The target was an F5/8 type C domain-containing protein from Terriglobia, possibly a single domain of a larger chain. Its binding site was a face of β-sheet with an exposed edge strand, bordered by loops and the N-terminal segment.

Target sequence: MAPLFLLPESVVRSNGASAASEVESGWRSAQLTLGITEIVEQESLDLVLEGSTDGTTWLHPPLAAFPQKFYAGTTALLFELPPDPPVRFLRVRWAVNRWGRGSLEPRFGIYVVLEPIA

Starting sequence of the 78-residue minibinder: RSLVELARLLFRRLARLLLRIARRILRRNGRGRRYFSVPFYGFRADYAYYNESGNLIVQVEFDDRAEEALRALARRAR

This is the structural model for those sequences.
């Protein structure tokens, strides 16, 4: 199965979410990759994977969450879903913060890819 | 055929193995986060746990070569 780009490489400067991506039901495990390609100093990124059965109401808590990120680099989460409810849509949602005295806005260059394992 | 496709196939097999190992470790040790290191070409598994949704999570770090391959794939898919 081909990789699914939940968020193509882009620059994020504020809180946001990706568009919903429809997925087949039947996969039970996947790799979720967060690549951080650009940063500025003294900022943080929190990014989570949300699932939905209908594409409009997003389940809580998130299916997976990356630890808070501060630096460039690539991290993956390998995860398994419980069997119910069947997830048909995915998106990523993130928060960015800046915690220094500088005048620069937050800036993360990121991409997020999902690849089902089984 | 391509080296990229072969590498993805091998990684998927390793990913399934890592998930099986993590599940066994967490069952034997109950709840909570368990730290372990499984170094391999291109990545290292750091820790595993069940999250609030009940999903098994294994965190993996990639080396520079694996990162570049994943990034190149991301750019081509655009």
């Amino acid at each position: 199965m081909a990789p699914l780009f939940l968020l193509p490489e882009s620059v994020v400067r504020s809180n946001g979410a990706s568009a919903a991506s429809e997925v087949e039901s039947g996969w039970r495990s996947a790799q979720l990759t967060l690549g951080i390609t650009e940063i500025v100093e003294q900022e943080s990124l929190d990014l989570v994977l949300e699932g939905s059965t209908d594409g409009t109401t997003w389940l809580h808590p998130p299916l997976a969450a990356f630890p808070q990120k501060f630096y460039a680099g690539t991290t993956a989460l390998l995860f398994e879903l419980p069997p119910d409810p069947p997830v048909r849509f995915l998106r990523v949602r993130w928060a960015v913060n800046r915690w220094g005295r500088g005048s620069l806005e937050p800036r993360f260059g990121i991409y997020v890819v999902l690849e089902p394992i089984a | 055929r391509s080296l990229v496709e072969l590498a993805r196939l091998l990684f998927r097999r390793l990913a399934r193995l890592l998930l099986r190992i993590a599940r066994r470790i967490l069952r034997r040790n109950g709840r909570g986060r368990r730290y372990f290191s499984v170094p391999f070409y291109g990545f290292r598994a750091d820790y595993a746990y069940y999250n609030e949704s009940g999903n098994l999570i294994v965190q993996v770090e990639f080396d520079d070569r694996a990162e570049e391959a994943l990034r190149a794939l991301a750019r081509r898919a655009r």

In the starting model, binder strand 3 paired with the target's edge strand, with backbone hydrogen bonds from binder L56, V58 and V60 to target E80, L78 and A76. Helix 1 covered target L78 and I117, while helix 2 lay near target F5 and Y111. All structures and effects on binding described here were computed, not measured in experiments. Each mutant was compared with the parent sequence, the best design up to that point, and mutations always refer to the binder.

R71A, in helix 2, left predicted binding essentially unchanged and was not kept. The arginine had formed a salt bridge with target E9 and packed against target T37 and Y111, whereas alanine only grazed Y111. Exposed salt bridges often contribute little because water competes for both charges, which may explain why this one was dispensable.

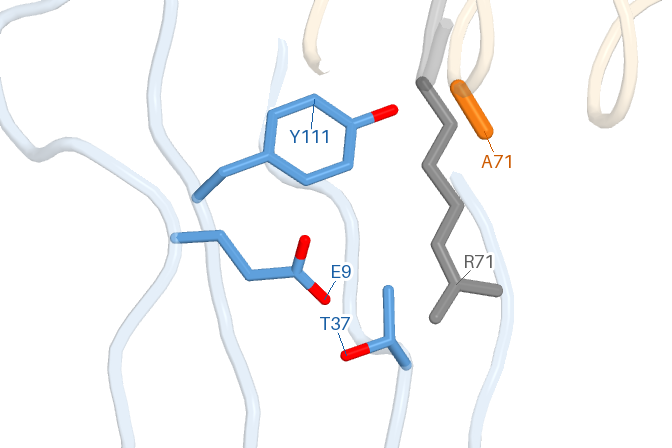
R71A near target E9, T37 and Y111, with the old side chain in gray, the new one in orange and target residues in blue. Each close-up shows one of several predicted models, with close polar atoms joined by dashes; the description keeps to bonds found in a majority of the models.

N55I, in strand 3, was expected to enhance affinity greatly. Asparagine had hydrogen-bonded to the backbone of target L63 and touched target E80 and L81. Isoleucine instead packed against target L63, F79 and P82. Covering these nonpolar groups apparently outweighed the loss of that hydrogen bond and of others from binder R12 and S53. This mutant became the parent sequence.

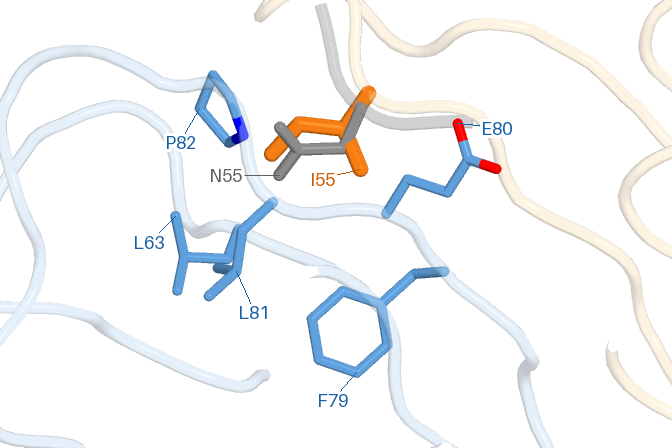
N55I with target L63, F79, E80, L81 and P82.

With Q59E, farther along strand 3, predicted binding was stronger, and the mutation was carried forward. Glutamate kept the contacts with target P67 and L77 but lost the one with target T75. It made no salt bridge, so the benefit may have been indirect: binder F62 gained a backbone hydrogen bond with target T74, extending the strand pairing.

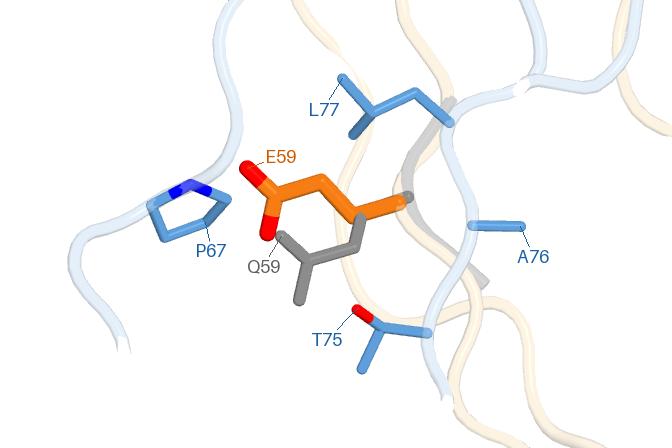
Q59E with target P67, T75, A76 and L77.

The combination of R8Y, N51M, F62Y and R71L was expected to reduce affinity sharply and was discarded. In helix 1, Y8 replaced a salt bridge to target E115 with a hydrogen bond. In strand 2, M51 lost asparagine's bond to the target L63 backbone. Y62 hydrogen-bonded to target Q31 but no longer paired with target T74, while L71 packed on target F5 and Y111. The whole binder shifted, loosening helix 1, and no one mutation could be blamed.

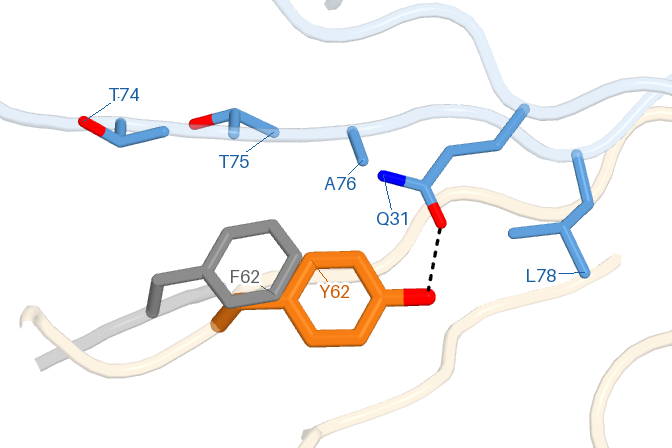
F62Y with target Q31, T74, T75, A76 and L78.

R16L, E61N, L70I and R71Q together made little difference to predicted affinity, so the parent sequence stayed. Binder L16 still touched target I117 and also reached target A118, while positions 61 and 70 remained marginal. Q71 traded the salt bridge to target E9 for a hydrogen bond to target T74, and binder F62 lost its backbone bond to that threonine. Small gains and losses may have cancelled.

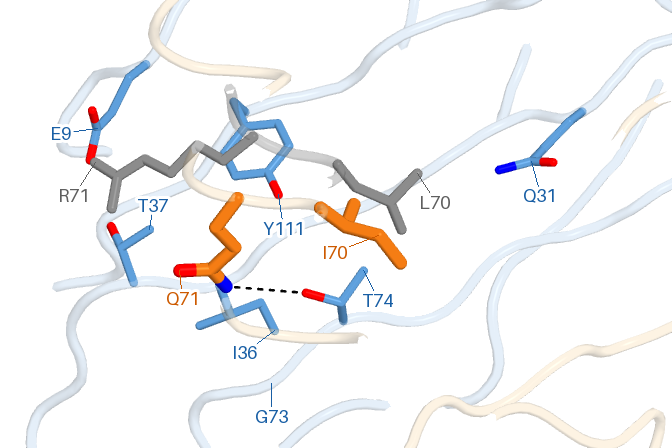
R71Q and L70I among target residues including E9, T37, T74 and Y111.

For L56N with R75Y, predicted binding was much weaker, and the pair was dropped. No reliable binding mode emerged, so new contacts could not be read. Binder L56 had paired through its backbone with target E80, while R75 in helix 2 had only brushed target F5 and E9. Asparagine is a poor strand former and might have disturbed the pairing, although it was not tested alone.

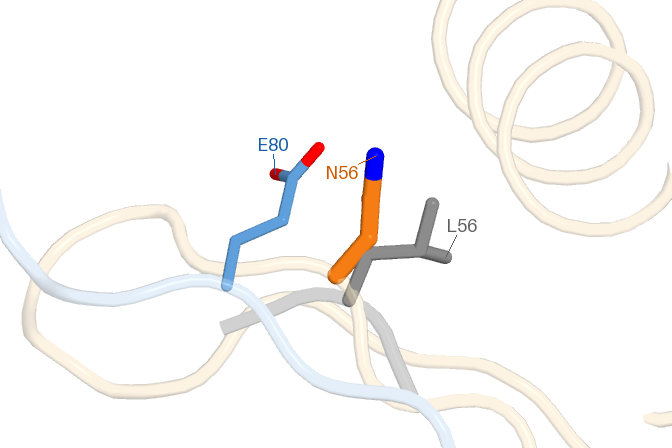
L56N beside target E80.

A mutant carrying E52D, L56E, V58I and A74L was also expected to reduce affinity severely and was set aside. Its position on the target was uncertain. Binder E52, in a loop, had hardly contacted the target, but L56 and V58 had paired with target E80 and L78, and A74 had rested on target F5. Repulsion between the new E56 and target E80, or crowding by L74, were possible causes that could not be separated.

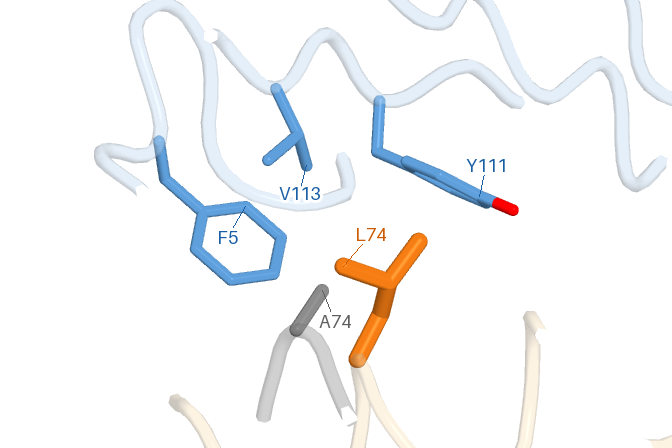
A74L with target F5, Y111 and V113.

S53R, in the loop before strand 3, had no appreciable effect on predicted binding and was not adopted. Serine had lain at the fringe of target P61 and P62. Arginine hydrogen-bonded to the backbone of target H60 and P61 and packed against target P61 and L63. Extra contacts need not mean extra affinity, and here the cost of immobilizing a long, flexible side chain may have offset them.

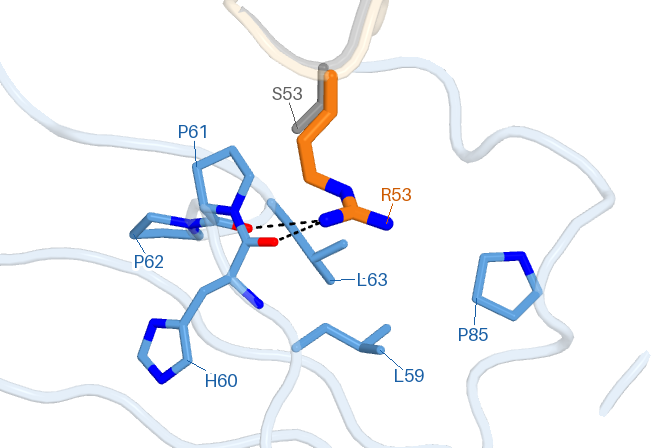
S53R near target H60, P61, P62 and L63.

Pairing I55L with E67Q gave far weaker predicted binding, and neither was retained. Where isoleucine had packed on target L63 and F79, leucine turned toward target E80, L81 and P82, and binder N51 lost its bond to the L63 backbone. In helix 2, Q67 stayed against target G73 and T74, now bonding to the threonine's backbone. The larger rearrangement at position 55 suggested that shape mattered as well as hydrophobicity, though E67Q may have contributed.

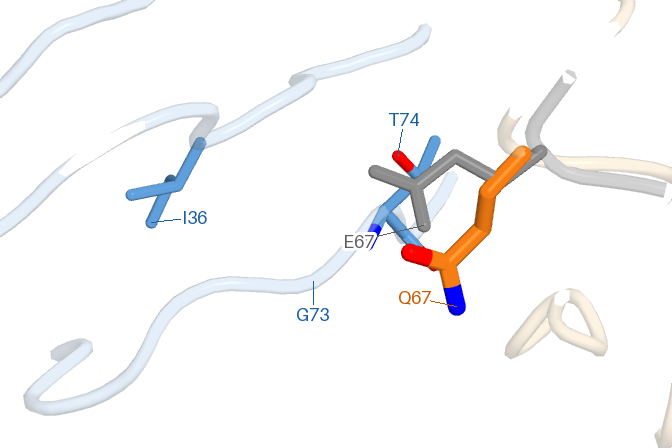
E67Q with target I36, G73 and T74.

I55V, L56I, I57V and F62L, all in strand 3, were together expected to reduce affinity drastically and were rejected. The binder could no longer be placed with confidence. The original residues had run along the target's edge, from L63, F79 and E80 past L77 to T74. Although each substitution was conservative, most removed bulk, and the accumulated loss of packing may have been too great.

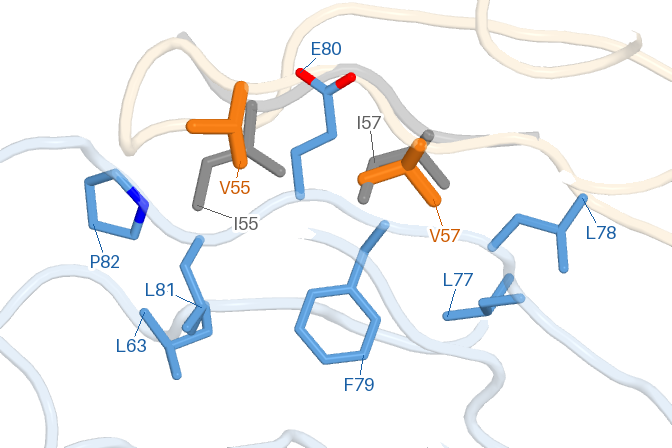
I55V and I57V with target residues including L63, L77, L78 and F79.

Predicted affinity stayed about level with R71W, which was not carried forward. Tryptophan gave up arginine's contacts with target E9, T37 and Y111 and packed on target T33 instead. Since alanine had behaved similarly, this position appeared to tolerate very different sizes without rewarding bulk itself.

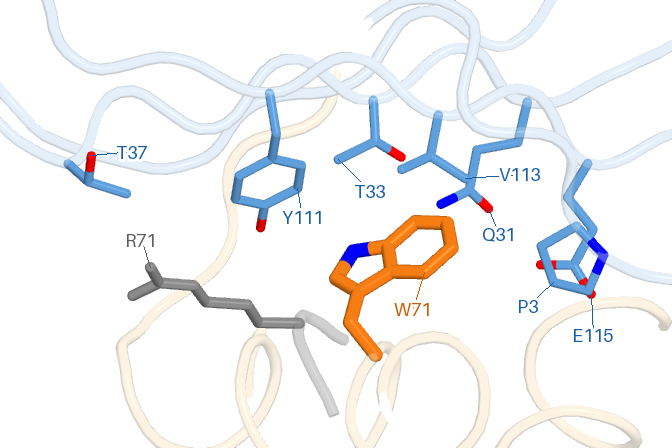
R71W among target residues including T33, T37 and Y111.

A15G with I57M weakened predicted binding greatly, leaving the parent sequence in place. The modelled complex was too uncertain to interpret. Binder A15 had fitted against target L78 and I117, and I57 against target L77. Glycine removes a methyl group and tends to destabilize helices, while methionine lacks the β-branching that suits strands, so either could have been responsible.

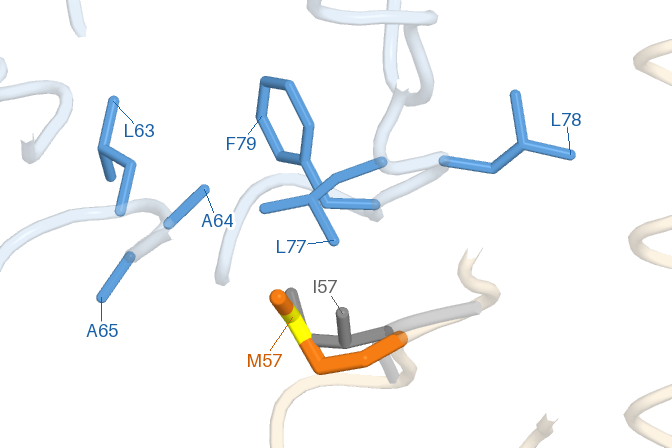
I57M with target residues including L63, A64, L77 and F79.

R16A, L70I, R71L and R78Q were jointly expected to enhance affinity, and all entered the parent sequence. Binder A16 withdrew from target I117, while I70 now packed on target T33 and V113. L71 exchanged the salt bridge to target E9 for packing on target F5 and Y111, and the C-terminal Q78 stayed on F5. Binder R8 and E67 gained hydrogen bonds to target Q31 and Y111, respectively. Helix 2 seemed better seated, but L70I and R71L had each appeared in unsuccessful combinations, so neither could be credited alone.

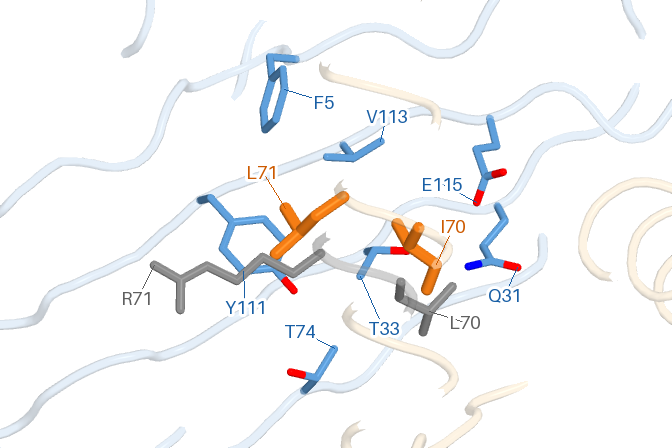
R71L and L70I among target residues including F5, T33, Y111 and V113.

F11R, in helix 1, made predicted binding weaker and was not kept. Phenylalanine had only skimmed target Q31, whereas arginine formed a salt bridge with target E115. However, hydrogen bonds from binder R8, F62 and E67 to target Q31, T74 and Y111 disappeared. The new charge, next to R8, may have disturbed an arrangement worth more than the added bridge.

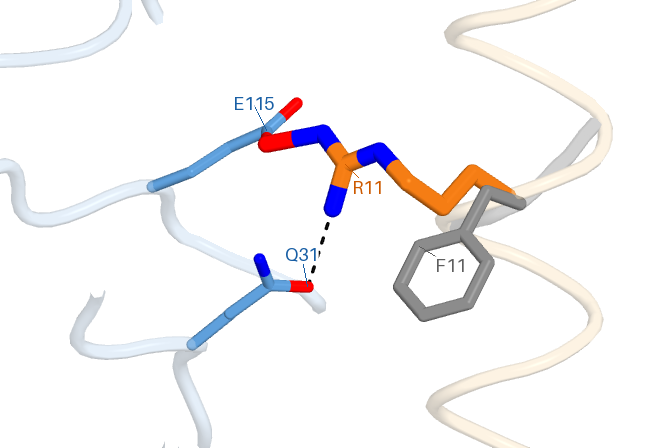
F11R with target Q31 and E115.

The reversion Q78R was expected to reduce affinity, so glutamine stayed. Arginine still packed on target F5 and added a salt bridge to target E9, but the bonds from binder R8 to target Q31 and from binder E67 to target Y111 were lost. This isolated a benefit of Q78 in this background, perhaps because it let helix 2 settle more favorably.

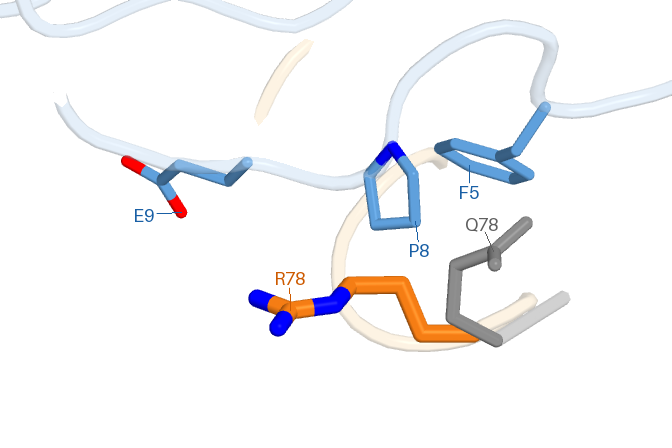
Q78R with target F5, P8 and E9, the old binder laid onto the new pose.

With I21Q and E61D, predicted binding was weaker, and both were discarded. Position 21 in helix 1 made no lasting target contact in either form, and position 61 remained at the margin of target T74 and T75. Direct contacts thus explained little. Binder F62 lost its pairing with target T74 and I70 its packing on target T33, possibly because aspartate suits strands poorly or because I21 had supported the binder's fold.

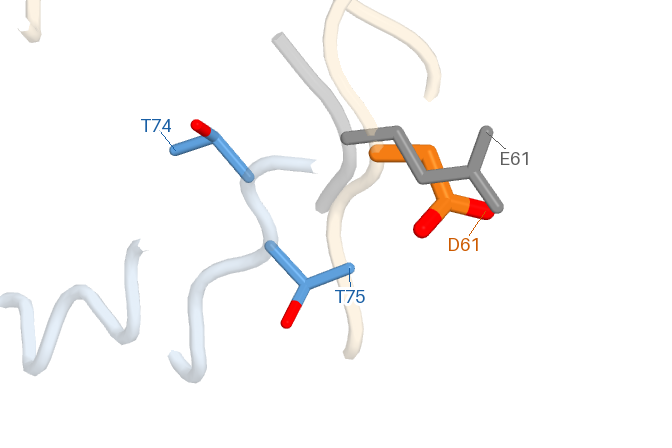
E61D beside target T74 and T75.

R12M combined with L71V was expected to reduce affinity and was not adopted. In helix 1, methionine still touched target I117 but lost arginine's packing and backbone hydrogen bond at target P116. The shorter V71 kept target Y111 but no longer reached target F5. Both helices gave up contacts, and their shares of the loss remained unknown.

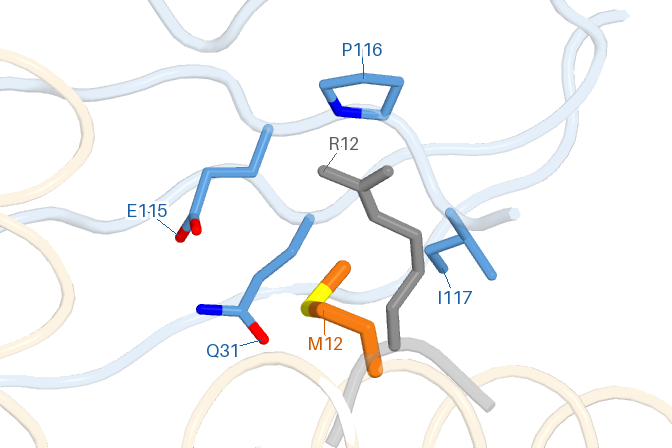
R12M with target Q31, E115, P116 and I117.

Predicted binding was weaker for I55T, so isoleucine remained. Threonine hydrogen-bonded to the backbone of target L63 and touched target F79 and L81, but lost the packing on L63 and P82. It shares isoleucine's β-branching, so branching alone was evidently not enough. As with the original asparagine, a hydrogen bond seemed a poor substitute for nonpolar contact here.

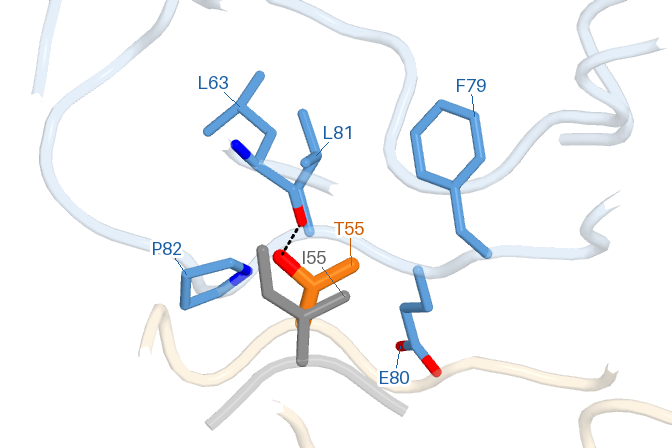
I55T with target L63, F79, E80, L81 and P82.

R1M with L73M was expected to enhance affinity, and this mutant became the parent sequence. The binder's N-terminal residue made no persistent target contact before or after. In helix 2, L73 had grazed target P3 and E115, and M73 grazed only P3. The contacts did not account for the improvement.

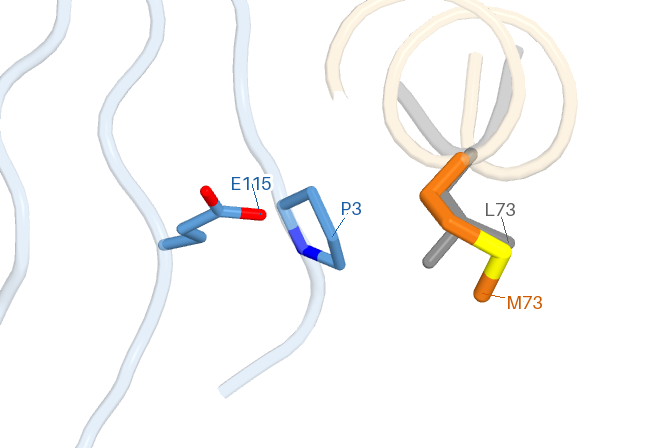
L73M near target P3 and E115.

The best design overall carried R1M, R16A, N55I, Q59E, L70I, R71L, L73M and R78Q. Its interface was modelled with confidence, and its predicted binding was far stronger than that of the starting design.

Final sequence: MSLVELARLLFRRLAALLLRIARRILRRNGRGRRYFSVPFYGFRADYAYYNESGILIVEVEFDDRAEEAILAMARRAQ

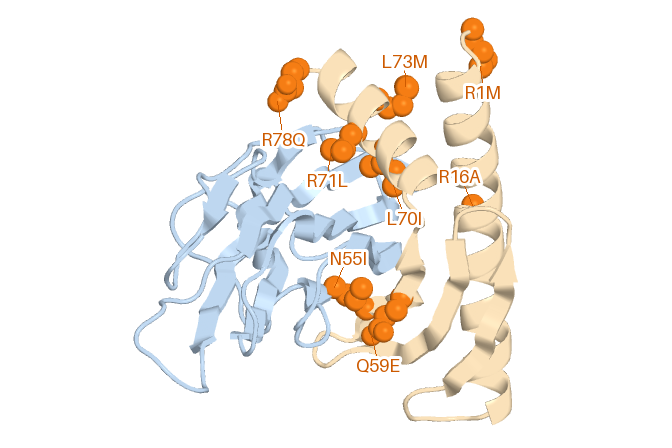
The final complex, with the target in pale blue, the binder in pale orange and side chains that differ from the start as orange spheres.

The predictions favored a binder that paired with the target's edge strand, through the backbones of binder L56, V58, V60 and F62 against target E80, L78, A76 and T74. The clearest side-chain preference was for isoleucine at binder position 55, against target L63, F79 and P82. Glutamate was preferred to glutamine at position 59, and glutamine to arginine at position 78.

Around this strand, the best model covered target L78 with binder A15, L18 and L19, and target L77 with I57. Nonpolar binder I70, L71 and A74 lay on target T33, F5, Y111 and V113, although position 71 was tolerant. Polar contacts completed the interface, from binder R8 to target Q31 and E115, R12 to the target I117 backbone, R23 to target E80, and E67 to target T74 and Y111. Most of these residues were never varied alone, so their roles were inferred from the models.

The predictions disfavored polar residues at position 55 and combinations that replaced L56 or other nonpolar residues of strand 3. They also gave no reason to add arginines for extra contacts: at position 53 this brought no gain, and at positions 11 and 78 the new salt bridges came with weaker predicted binding.